# Swapping side chains on an antibody Fv against a LuxR-type domain

The target is an HTH luxR-type domain-containing protein from Hyphomicrobiales, possibly just one domain of it.

Target sequence: MCALLTLNVLAPKPGPPAAILAKTFRLTPAEAKLACIIARGASPEIAARELKISREMARNQLKSVFAKTDTHRQSELVALLLQVV

Starting Fv, numbered sequentially along each chain: VH: QVQLVQSGAEVKKPGASVKVSCKASGYTFTKALFSWVRQAPGQGIEWMGWIIPRIGATNYAQKVQGRVTMTTDRSTSTAYMDLRSLRSDDTAVYYCARRNVYTPSLNDELIYKLVWGQGTTVTVSS VL: DVVMTQSPLSLPVTLGQPASISCRSSQSLVSFGGNTQLNWFQQRPGQSPRRLIYKVSNRDSGVPDRFSGSGSGTDFTLKISRVEAEDVGFYYCMQQSMLPYTFGGGTKVEIK

Modelled complex:
């Protein structure tokens, strides 16, 4: 636990549960977890580390998320995810 | 200039269904998210759900889950809200609203532009 | 669901006087993108709702600068610095930070 991060959070946790994204965009559980991390502004490489998967797996999952959301860039994807949840 | 024109008032009996239309003009339909809300007489506003036409994604409020279907027709630039098994407490003015959700960034003013339809009165009575 | 509680429910004001409407949410409205998606709507008699304020304090295009929004976390305020006759109607706060999106119960502003 990072004490500085914990002390700075006084509100309910931000962000939708991965289950909401999975239902909304018909994502697999793995894809939804990736999408949640990406929506916070993380790079695919950071998301791979957090999920404990290879960078290649993260890129493949992100490609699938782009297809299922009909987005073509990460900035477009993030903008969509932040507006619909 | 985007405009949303909704279908006319409806009078229904309990147990029936109603389908309200919302025709969009002015902007491309494919960047849109359409929301539906309702307002019972003398009461506040209640969100019912939304649809993203481009991918067919929907999200419905729990209160109407199972009775509502939201659809779109891209060829006519029209959004629809179909509410089944009507009850007297479904009597309300139903509004559609539209915003863009396919944008290159979060800070685009177009993300936050919101357009409303004129409303459709649905009366459910025995 | 996030409950949005407005006060007062009825707000009689004198023309030219200030008005203040409070909105409290049952939980923090900071979204997972770090923005607070708290909106204010005006509904004049017989009309569709019109958004006045988005993201707590940003005025929509064409909204007079006598309208201002403020607040954070769970506590938000809409202020009208000098009420005009055209400001009569209902005012609603609305959160768009968490599904389902929810509205406050409304505040009726009227000239006394």
């Amino acid at each position: 636990m990072c004490a500085l991060l914990t002390l700075n959070v006084l509100a309910p946790k931000p962000g939708p549960p991965a289950a909401i994204l999975a239902k909304t965009f018909r994502l697999t559980p793995a894809e939804a977890k990736l999408a949640c991390i990406i929506a916070r502004g993380a790079s695919p490489e950071i998301a791979a580390r957090e999920l404990k998967i290879s960078r290649e797996m993260a890129r493949n999952q992100l490609k699938s998320v782009f297809a299922k959301t009909d987005t073509h860039r990460q900035s477009e994807l993030v903008a969509l995810l932040l507006q619909v949840v | 200039q985007v405009q949303l024109v909704q279908s006319g008032a409806e009078v229904k009996k309990p147990g029936a269904s109603v389908k309200v239309s919302c025709k969009a003009s002015g902007y491309t339909f494919t960047k849109a998210l359409f929301s539906w809300v309702r307002q019972a007489p003398g009461q506040g506003i209640e969100w019912m759900g939304w649809i993203i036409p481009r991918i067919g994604a929907t999200n419905y409020a729990q209160k109407v889950q199972g009775r509502v279907t939201m659809t779109t027709d891209r060829s006519t630039s029209t959004a629809y809200m179909d509410l089944r098994s009507l009850r007297s407490d479904d009597t309300a003015v139903y509004y559609c609203a539209r915003r863009n959700v396919y944008t290159p960034s979060l800070n685009d003013e177009l993300i936050y532009k919101l357009v409303w339809g004129q409303g459709t009165t649905v009366t459910v009575s025995s | 669901d996030v409950v949005m509680t407005q006060s007062p429910l009825s707000l009689p004001v004198t023309l030219g006087q200030p008005a203040s409407i409070s909105c409290r949410s049952s939980q923090s409205l900071v979204s997972f993108g770090g923005n607070t998606q708290l909106n204010w709507f005006q509904q004049r008699p017989g009309q569709s709702p019109r958004r006045l304020i988005y993201k707590v304090s940003n005025r929509d295009s064409g909204v007079p600068d006598r309208f201002s929004g403020s607040g954070s976390g769970t506590d938000f305020t809409l202020k009208i610095s000098r009420v005009e006759a055209e400001d009569v109607g209902f005012y609603y706060c609305m959160q768009q930070s968490m599904l389902p999106y929810t509205f406050g119960g409304g505040t009726k502003v009227e000239i006394k």

All structures and binding effects here are computational predictions, not measurements.

## Variant 1

Computed for heavy Trp50Ile: much weaker binding than the starting design, which remains the current lead. The tryptophan, in CDR-H2, rests against target Thr24 and Val84. With the smaller isoleucine, the Fv cannot be placed reliably, suggesting that this version of the interface depends on the broad ring.

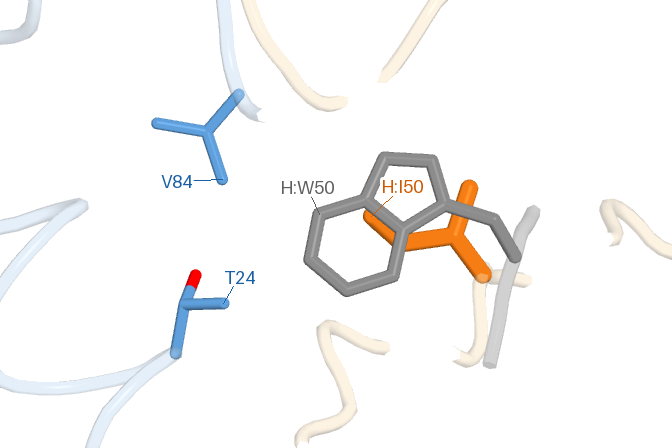
Heavy Trp50Ile beside target Thr24 and Val84, with the old side chain gray, the new one orange and target residues blue. Each close-up shows one of several predicted models, with close polar atoms joined by dashes; a bond that most other predictions lack is treated as absent in the text.

## Variant 2

With heavy Arg54Lys/Val101Thr/Leu106Val and light Tyr101Arg, predicted affinity falls sharply. Heavy Lys54 keeps arginine's hydrogen bond to the target Asp70 backbone but loses the salt bridge. In CDR-H3, the swaps at 101 and 106 give up contact with target Leu80, Gln83 and Ala79. Light Arg101 bonds to the target Gln83 backbone, but the Fv moves, and heavy Arg99 and Tyr102 lose their backbone bonds.

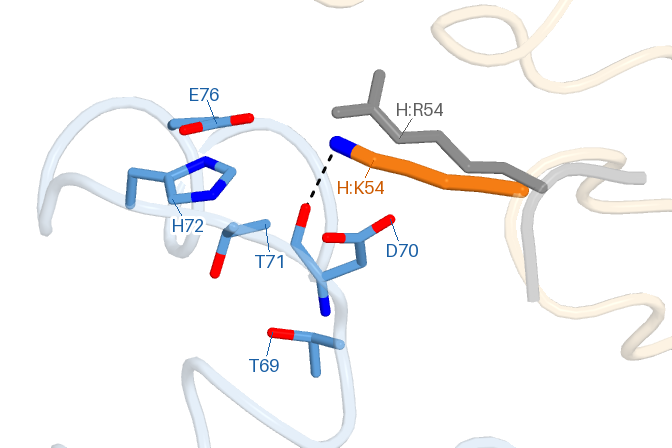
Heavy Arg54Lys near target Asp70 and Glu76.

## Variant 3

Heavy Ile55Trp/Tyr102Asp with light Ser28Leu/Ser31Lys is predicted to be far worse than the current lead. Heavy Tyr102 normally bonds to the target Thr69 backbone and lies against Thr71, Glu76 and Leu80. Aspartate loses all of this, plausibly because it is short and shares the glutamate's charge. Heavy Trp55 reaches target Thr24, Phe25 and Leu80 in a displaced complex, while the light swaps only graze the target.

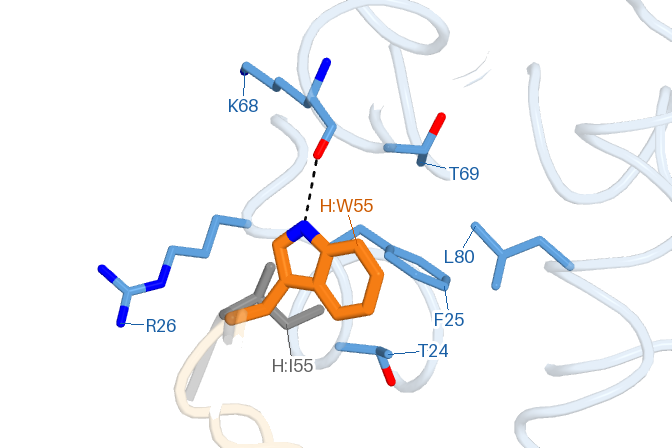
Heavy Ile55Trp near target Thr24, Phe25 and Leu80, with the old binder overlaid on the new pose.

## Variant 4

Computed for heavy Val101Ser: weaker binding. Valine sits against target Leu80 and Gln83, whereas serine makes no lasting contact and the Fv docks differently. This lone swap suggests that the spot needs nonpolar bulk, consistent with threonine's lost contact in variant 2.

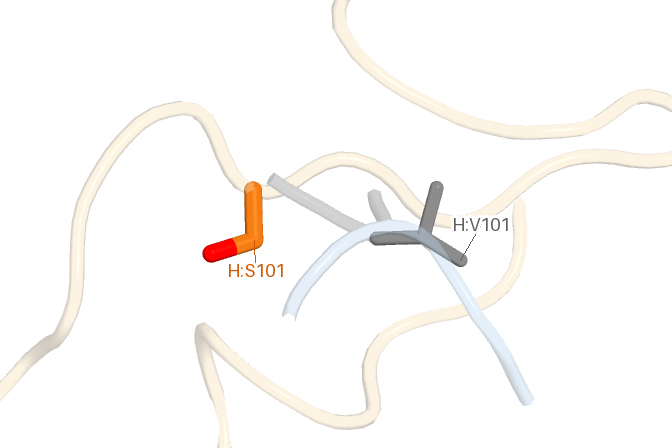
Heavy Val101Ser, with the old binder overlaid on the new pose and no target residue close enough to draw.

## Variant 5

With light Ser31Val/Leu99Val/Tyr101Leu, predicted affinity falls. In CDR-L3, Val99 keeps target Val85 and adds Ile20, and heavy Tyr112 gains a bond to the target Leu82 backbone. Light positions 31 and 101 lose only faint contacts, so the reason for the decline is unclear.

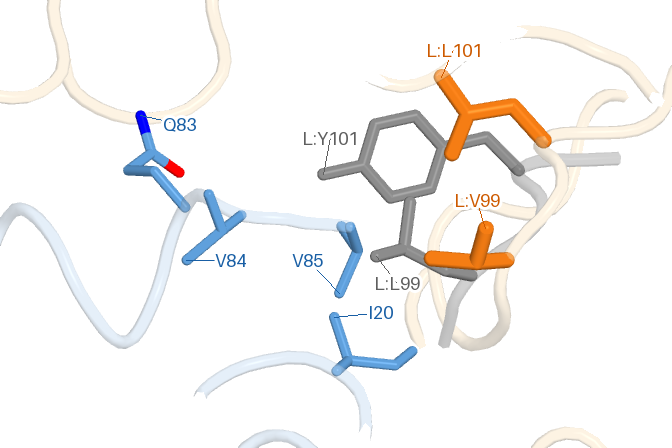
Light Leu99Val/Tyr101Leu near target Ile20, Val84 and Val85.

## Variant 6

Heavy Ile55Tyr/Asn59Leu/Ile111Thr with light Ser28Pro comes out far below the current lead in predicted binding. Heavy Tyr55 keeps target Phe25 and Thr69 and adds a bond to the latter's backbone, while the other swapped positions change little in contact. However, the Fv moves, heavy Arg54 loses its backbone bond, and heavy Trp50 and Val101 leave target Val84 and Leu80. As in variant 3, a ring at heavy 55 may crowd the site, though neither variant isolates it.

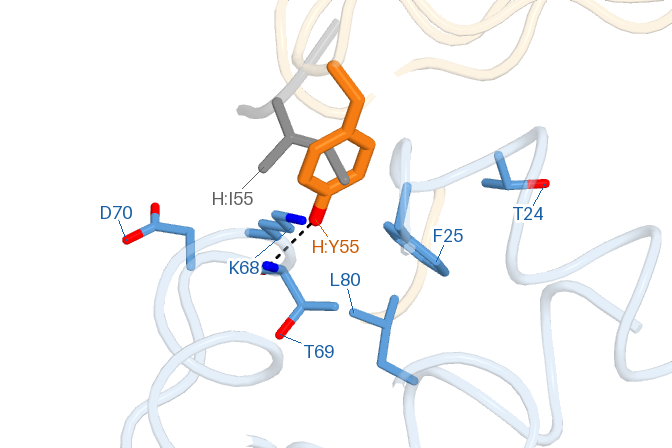
Heavy Ile55Tyr near target Phe25 and Thr69.

## Variant 7

Computed for heavy Tyr112Asn with light Phe32Leu/Gln96Ser: tighter binding, making this the current lead. In CDR-L1, Leu32 keeps target Ala39, Leu82 and Val85 but gives up the Pro14 to Pro16 stretch. Heavy 112 stays off the target, light 96 still just brushes Val85, and heavy Ile111 loses target Gln83. The contacts do not explain the gain, and all three swaps carry forward.

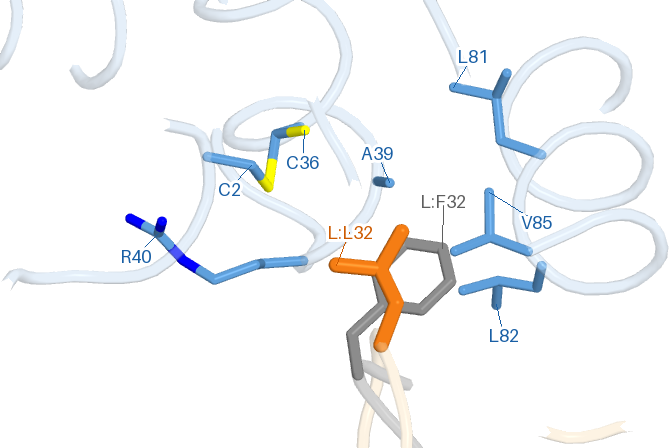
Light Phe32Leu near target Ala39, Leu82 and Val85.

## Variant 8

With heavy Ile52Thr/Tyr102Arg and light Tyr101Phe, predicted affinity drops steeply, and no dependable complex emerges. Heavy Ile52 and light Tyr101 make only glancing contacts in the current lead. The likelier culprit is therefore heavy Arg102, which puts a flexible, charged chain where a flat ring lay against target Thr71 and Leu80.

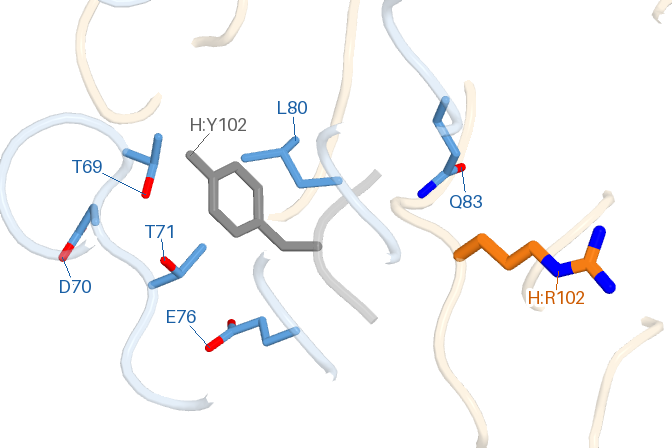
Heavy Tyr102Arg near target Thr69, Thr71 and Leu80, with the variant overlaid on the earlier design's pose.

## Variant 9

Light Ser31Tyr/Gln37Lys/Met98Gln/Tyr101Arg is predicted to bind better and becomes the current lead. Where serine made no lasting contact, light Tyr31 nestles against target Pro17, Leu82 and Val85 and bonds to the Leu81 backbone. Light Lys37 and Arg101 bond to the backbone of target Leu82 and Val85, while light Gln98 only skims Val85.

Heavy Trp50 and Val101 also gain bonds to the backbone of target Val84 and Leu80, and heavy Arg54 forms a salt bridge with target Glu76. Together, the swaps seem to secure the target's C-terminal end, where exposed backbone suits hydrogen-bond donors.

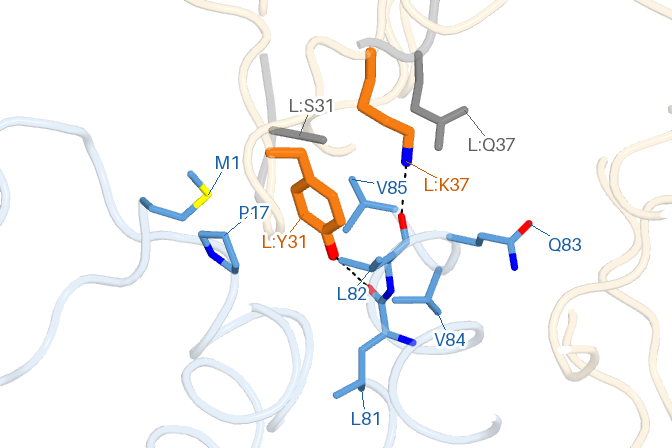
Light Ser31Tyr/Gln37Lys near target Pro17, Leu81, Leu82 and Val85.

## Variant 10

Computed for heavy Arg54Pro/Asn59Asp/Tyr102Ile with light Arg101Pro: much weaker binding, with no trustworthy placement. Each replaced residue made a hydrogen bond, heavy Asn59 to target Thr24 and the others to target backbone. The new side chains cannot donate such bonds, and heavy Pro54 also removes the charge facing target Asp70 and Glu76. Any of these losses could matter.

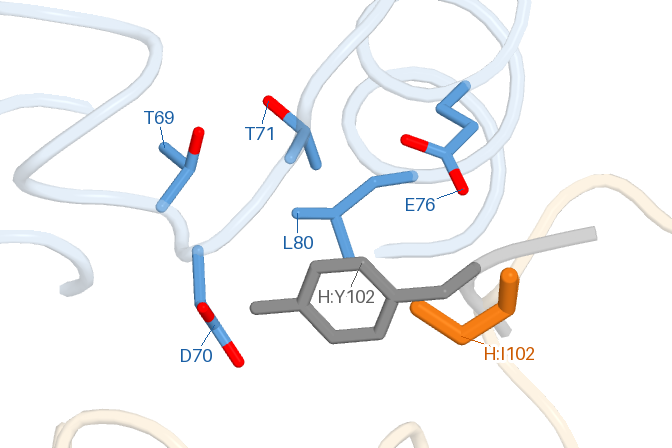
Heavy Tyr102Ile near target Thr69, Thr71 and Leu80.

## Variant 11

With heavy Tyr102Phe and light Gly33Arg/Ser97Lys, predicted affinity falls a long way. Heavy Phe102 still meets target Thr71 and Leu80 but, lacking the hydroxyl, loses the Thr69 bond and Glu76 contact. Light Arg33 lands against target Arg40, a possibly repulsive pairing, and light 97 remains peripheral. Heavy Val101 also loses its backbone bond to target Leu80.

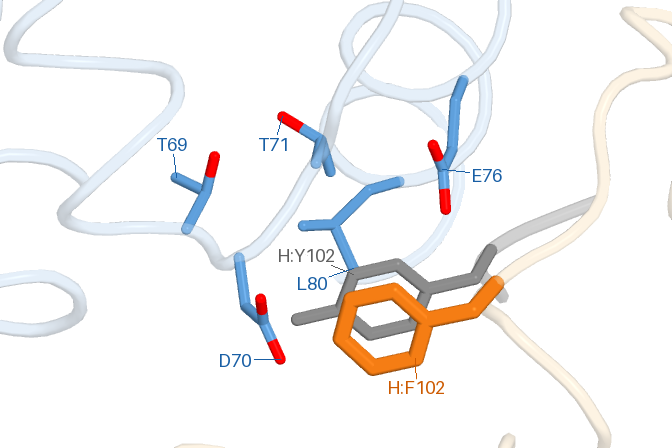
Heavy Tyr102Phe near target Thr69, Thr71, Glu76 and Leu80.

## Variant 12

Against the current lead, heavy Arg54Ser/Val101Leu with light Gln98Met is far worse in predicted binding. Heavy Ser54 is too short and uncharged to hold target Asp70 and Glu76, although heavy Lys31 steps in. Heavy Leu101 still touches target Leu80 and Gln83 but loses the backbone bond, so nonpolar bulk alone may not suffice. Light 98 changes little, while heavy Tyr102 loses its bond to target Thr69.

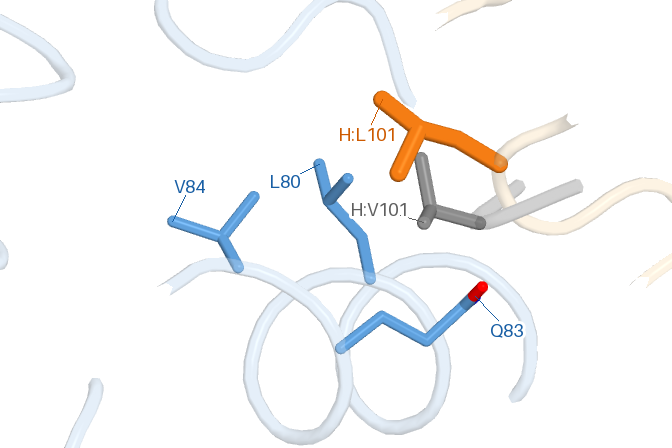
Heavy Val101Leu near target Leu80 and Gln83.

## Variant 13

Computed for heavy Tyr102Phe with light Val30Leu/Leu32Phe/Leu99Met: much weaker binding. Heavy Phe102 again forfeits the bond to target Thr69. Light Phe32 keeps target Ala39 but trades Cys2, Pro17 and Cys36 for Gly15, Pro16, Arg40 and Leu82, and neighboring light Tyr31 loses Pro17. Contacts at light 30 and 99 are unchanged. Both the missing hydroxyl and the rearranged CDR-L1 are plausible causes.

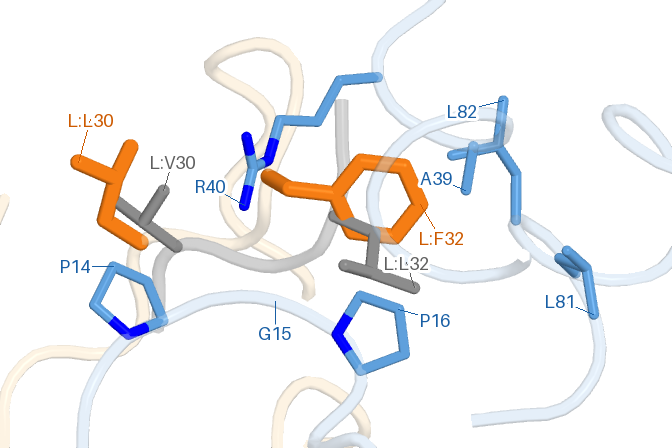
Light Leu32Phe/Val30Leu near target Pro16, Ala39 and Arg40.

## Variant 14

With light Leu32Asp, predicted affinity falls sharply. Leucine fits against target Cys2, Pro17, Cys36 and Ala39, while aspartate merely grazes Pro14 and Arg40. Light Tyr31 loses its backbone bond, and light Leu99 leaves target Val85. A charge seems poorly suited to this nonpolar patch, even with an arginine nearby.

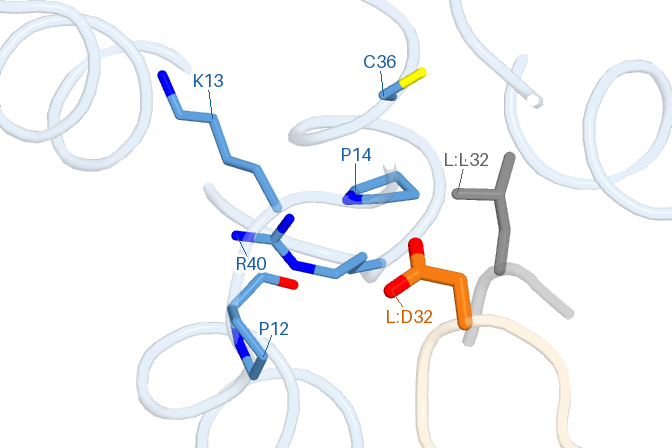
Light Leu32Asp near target Pro14, Cys36 and Arg40, with the old binder overlaid on the new pose.

## Variant 15

Light Tyr31Leu is predicted to be far worse than the current lead. Leucine retains neither the tyrosine's contacts with target Pro17, Leu82 and Val85 nor its bond to Leu81. The Fv moves, and heavy Trp50, Asn59 and Val101 lose hydrogen bonds. Tyrosine's reach and hydroxyl appear to steady the wider interface, which would explain why small or aliphatic residues never take hold here.

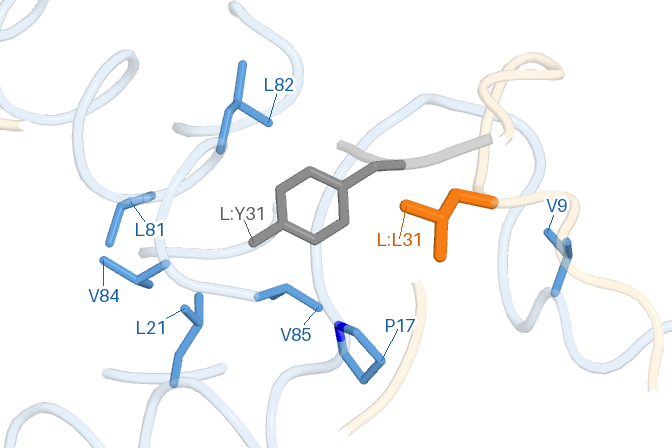
Light Tyr31Leu near target Pro17, Leu81, Leu82 and Val85.

## Variant 16

Computed for heavy Trp50Ile: tighter binding, giving a new current lead. Isoleucine only brushes target Val84, giving up the ring's backbone bond there and its contact with Thr24. In exchange, heavy Ile55 settles against target Thr69 and Asp70, and heavy Asn59 against Lys23.

This same swap was strongly disfavored in variant 1. Perhaps the light chain's added grip makes the ring dispensable, and removing it lets CDR-H2 sit closer.

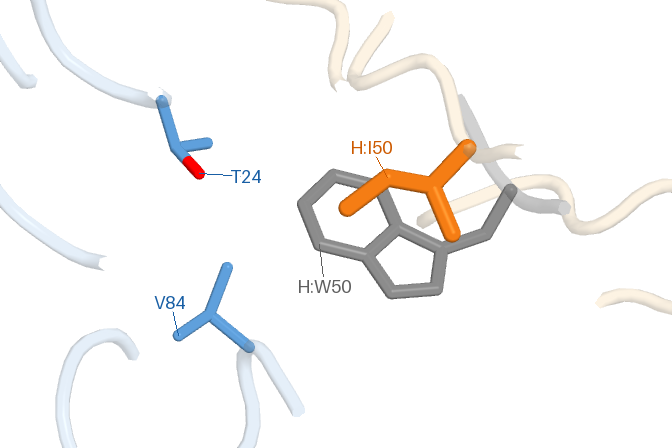
Heavy Trp50Ile beside target Thr24 and Val84.

## Variant 17

With heavy Ile55Gly/Tyr102Asn and light Leu32Asn/Leu99Ile, predicted affinity drops steeply, and the complex cannot be modelled with confidence. Glycine removes the side chain that met target Phe25, and the asparagines replace the ring beside target Leu80 and the leucine beside Pro17, Cys36 and Ala39. Light Ile99, by target Ile20 and Val85, is a milder change. Lost nonpolar contact on both chains is a likely cause.

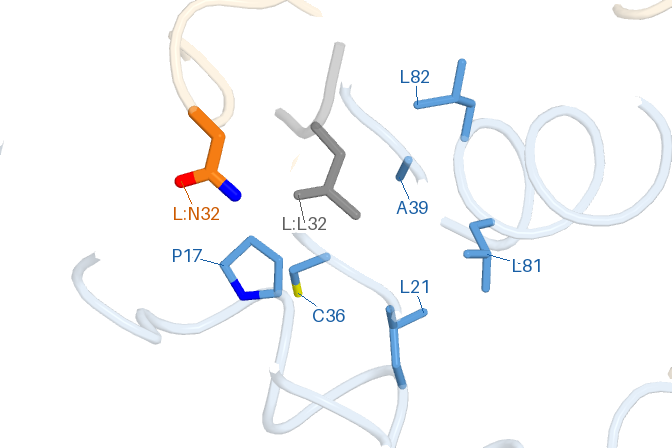
Light Leu32Asn near target Pro17, Cys36 and Ala39, with the variant overlaid on the earlier design's pose.

## The final design

Variant 16 is the best overall, with a confidently modelled interface and far better predicted binding than the start. It carries heavy Trp50Ile/Tyr112Asn and light Ser31Tyr/Phe32Leu/Gln37Lys/Gln96Ser/Met98Gln/Tyr101Arg.

Final sequence: VH: QVQLVQSGAEVKKPGASVKVSCKASGYTFTKALFSWVRQAPGQGIEWMGIIIPRIGATNYAQKVQGRVTMTTDRSTSTAYMDLRSLRSDDTAVYYCARRNVYTPSLNDELINKLVWGQGTTVTVSS VL: DVVMTQSPLSLPVTLGQPASISCRSSQSLVYLGGNTKLNWFQQRPGQSPRRLIYKVSNRDSGVPDRFSGSGSGTDFTLKISRVEAEDVGFYYCMQSSQLPRTFGGGTKVEIK

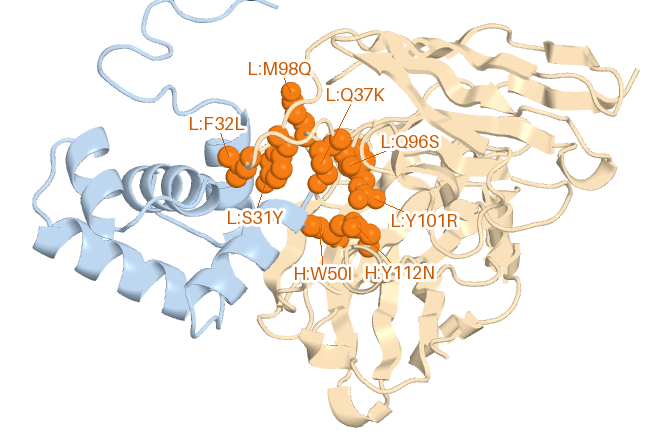
The final complex, with the target pale blue, the binder pale orange and side chains that differ from the start as orange spheres.

## What this target wants

The predictions favor nonpolar contact combined with hydrogen bonds to the target's backbone, especially from Leu80 to Val85. Single swaps give the clearest support: tyrosine at light 31 by target Pro17 and Leu81, leucine at light 32 by Cys36 and Ala39, and valine at heavy 101 against Leu80.

Combined swaps also point to tyrosine at heavy 102, bonding to target Thr69, arginine at heavy 54, facing the acidic Asp70 and Glu76, and isoleucine at heavy 55, against Phe25. Light Lys37 and Arg101 join heavy Arg99 as donors to the target's C-terminal backbone.

The predictions disfavor charged or small polar residues at the nonpolar sites, and removing the ring or hydroxyl from either key tyrosine. Heavy 50 depends on context: isoleucine is favored over tryptophan in the design with the remodelled light chain, but not in the starting Fv.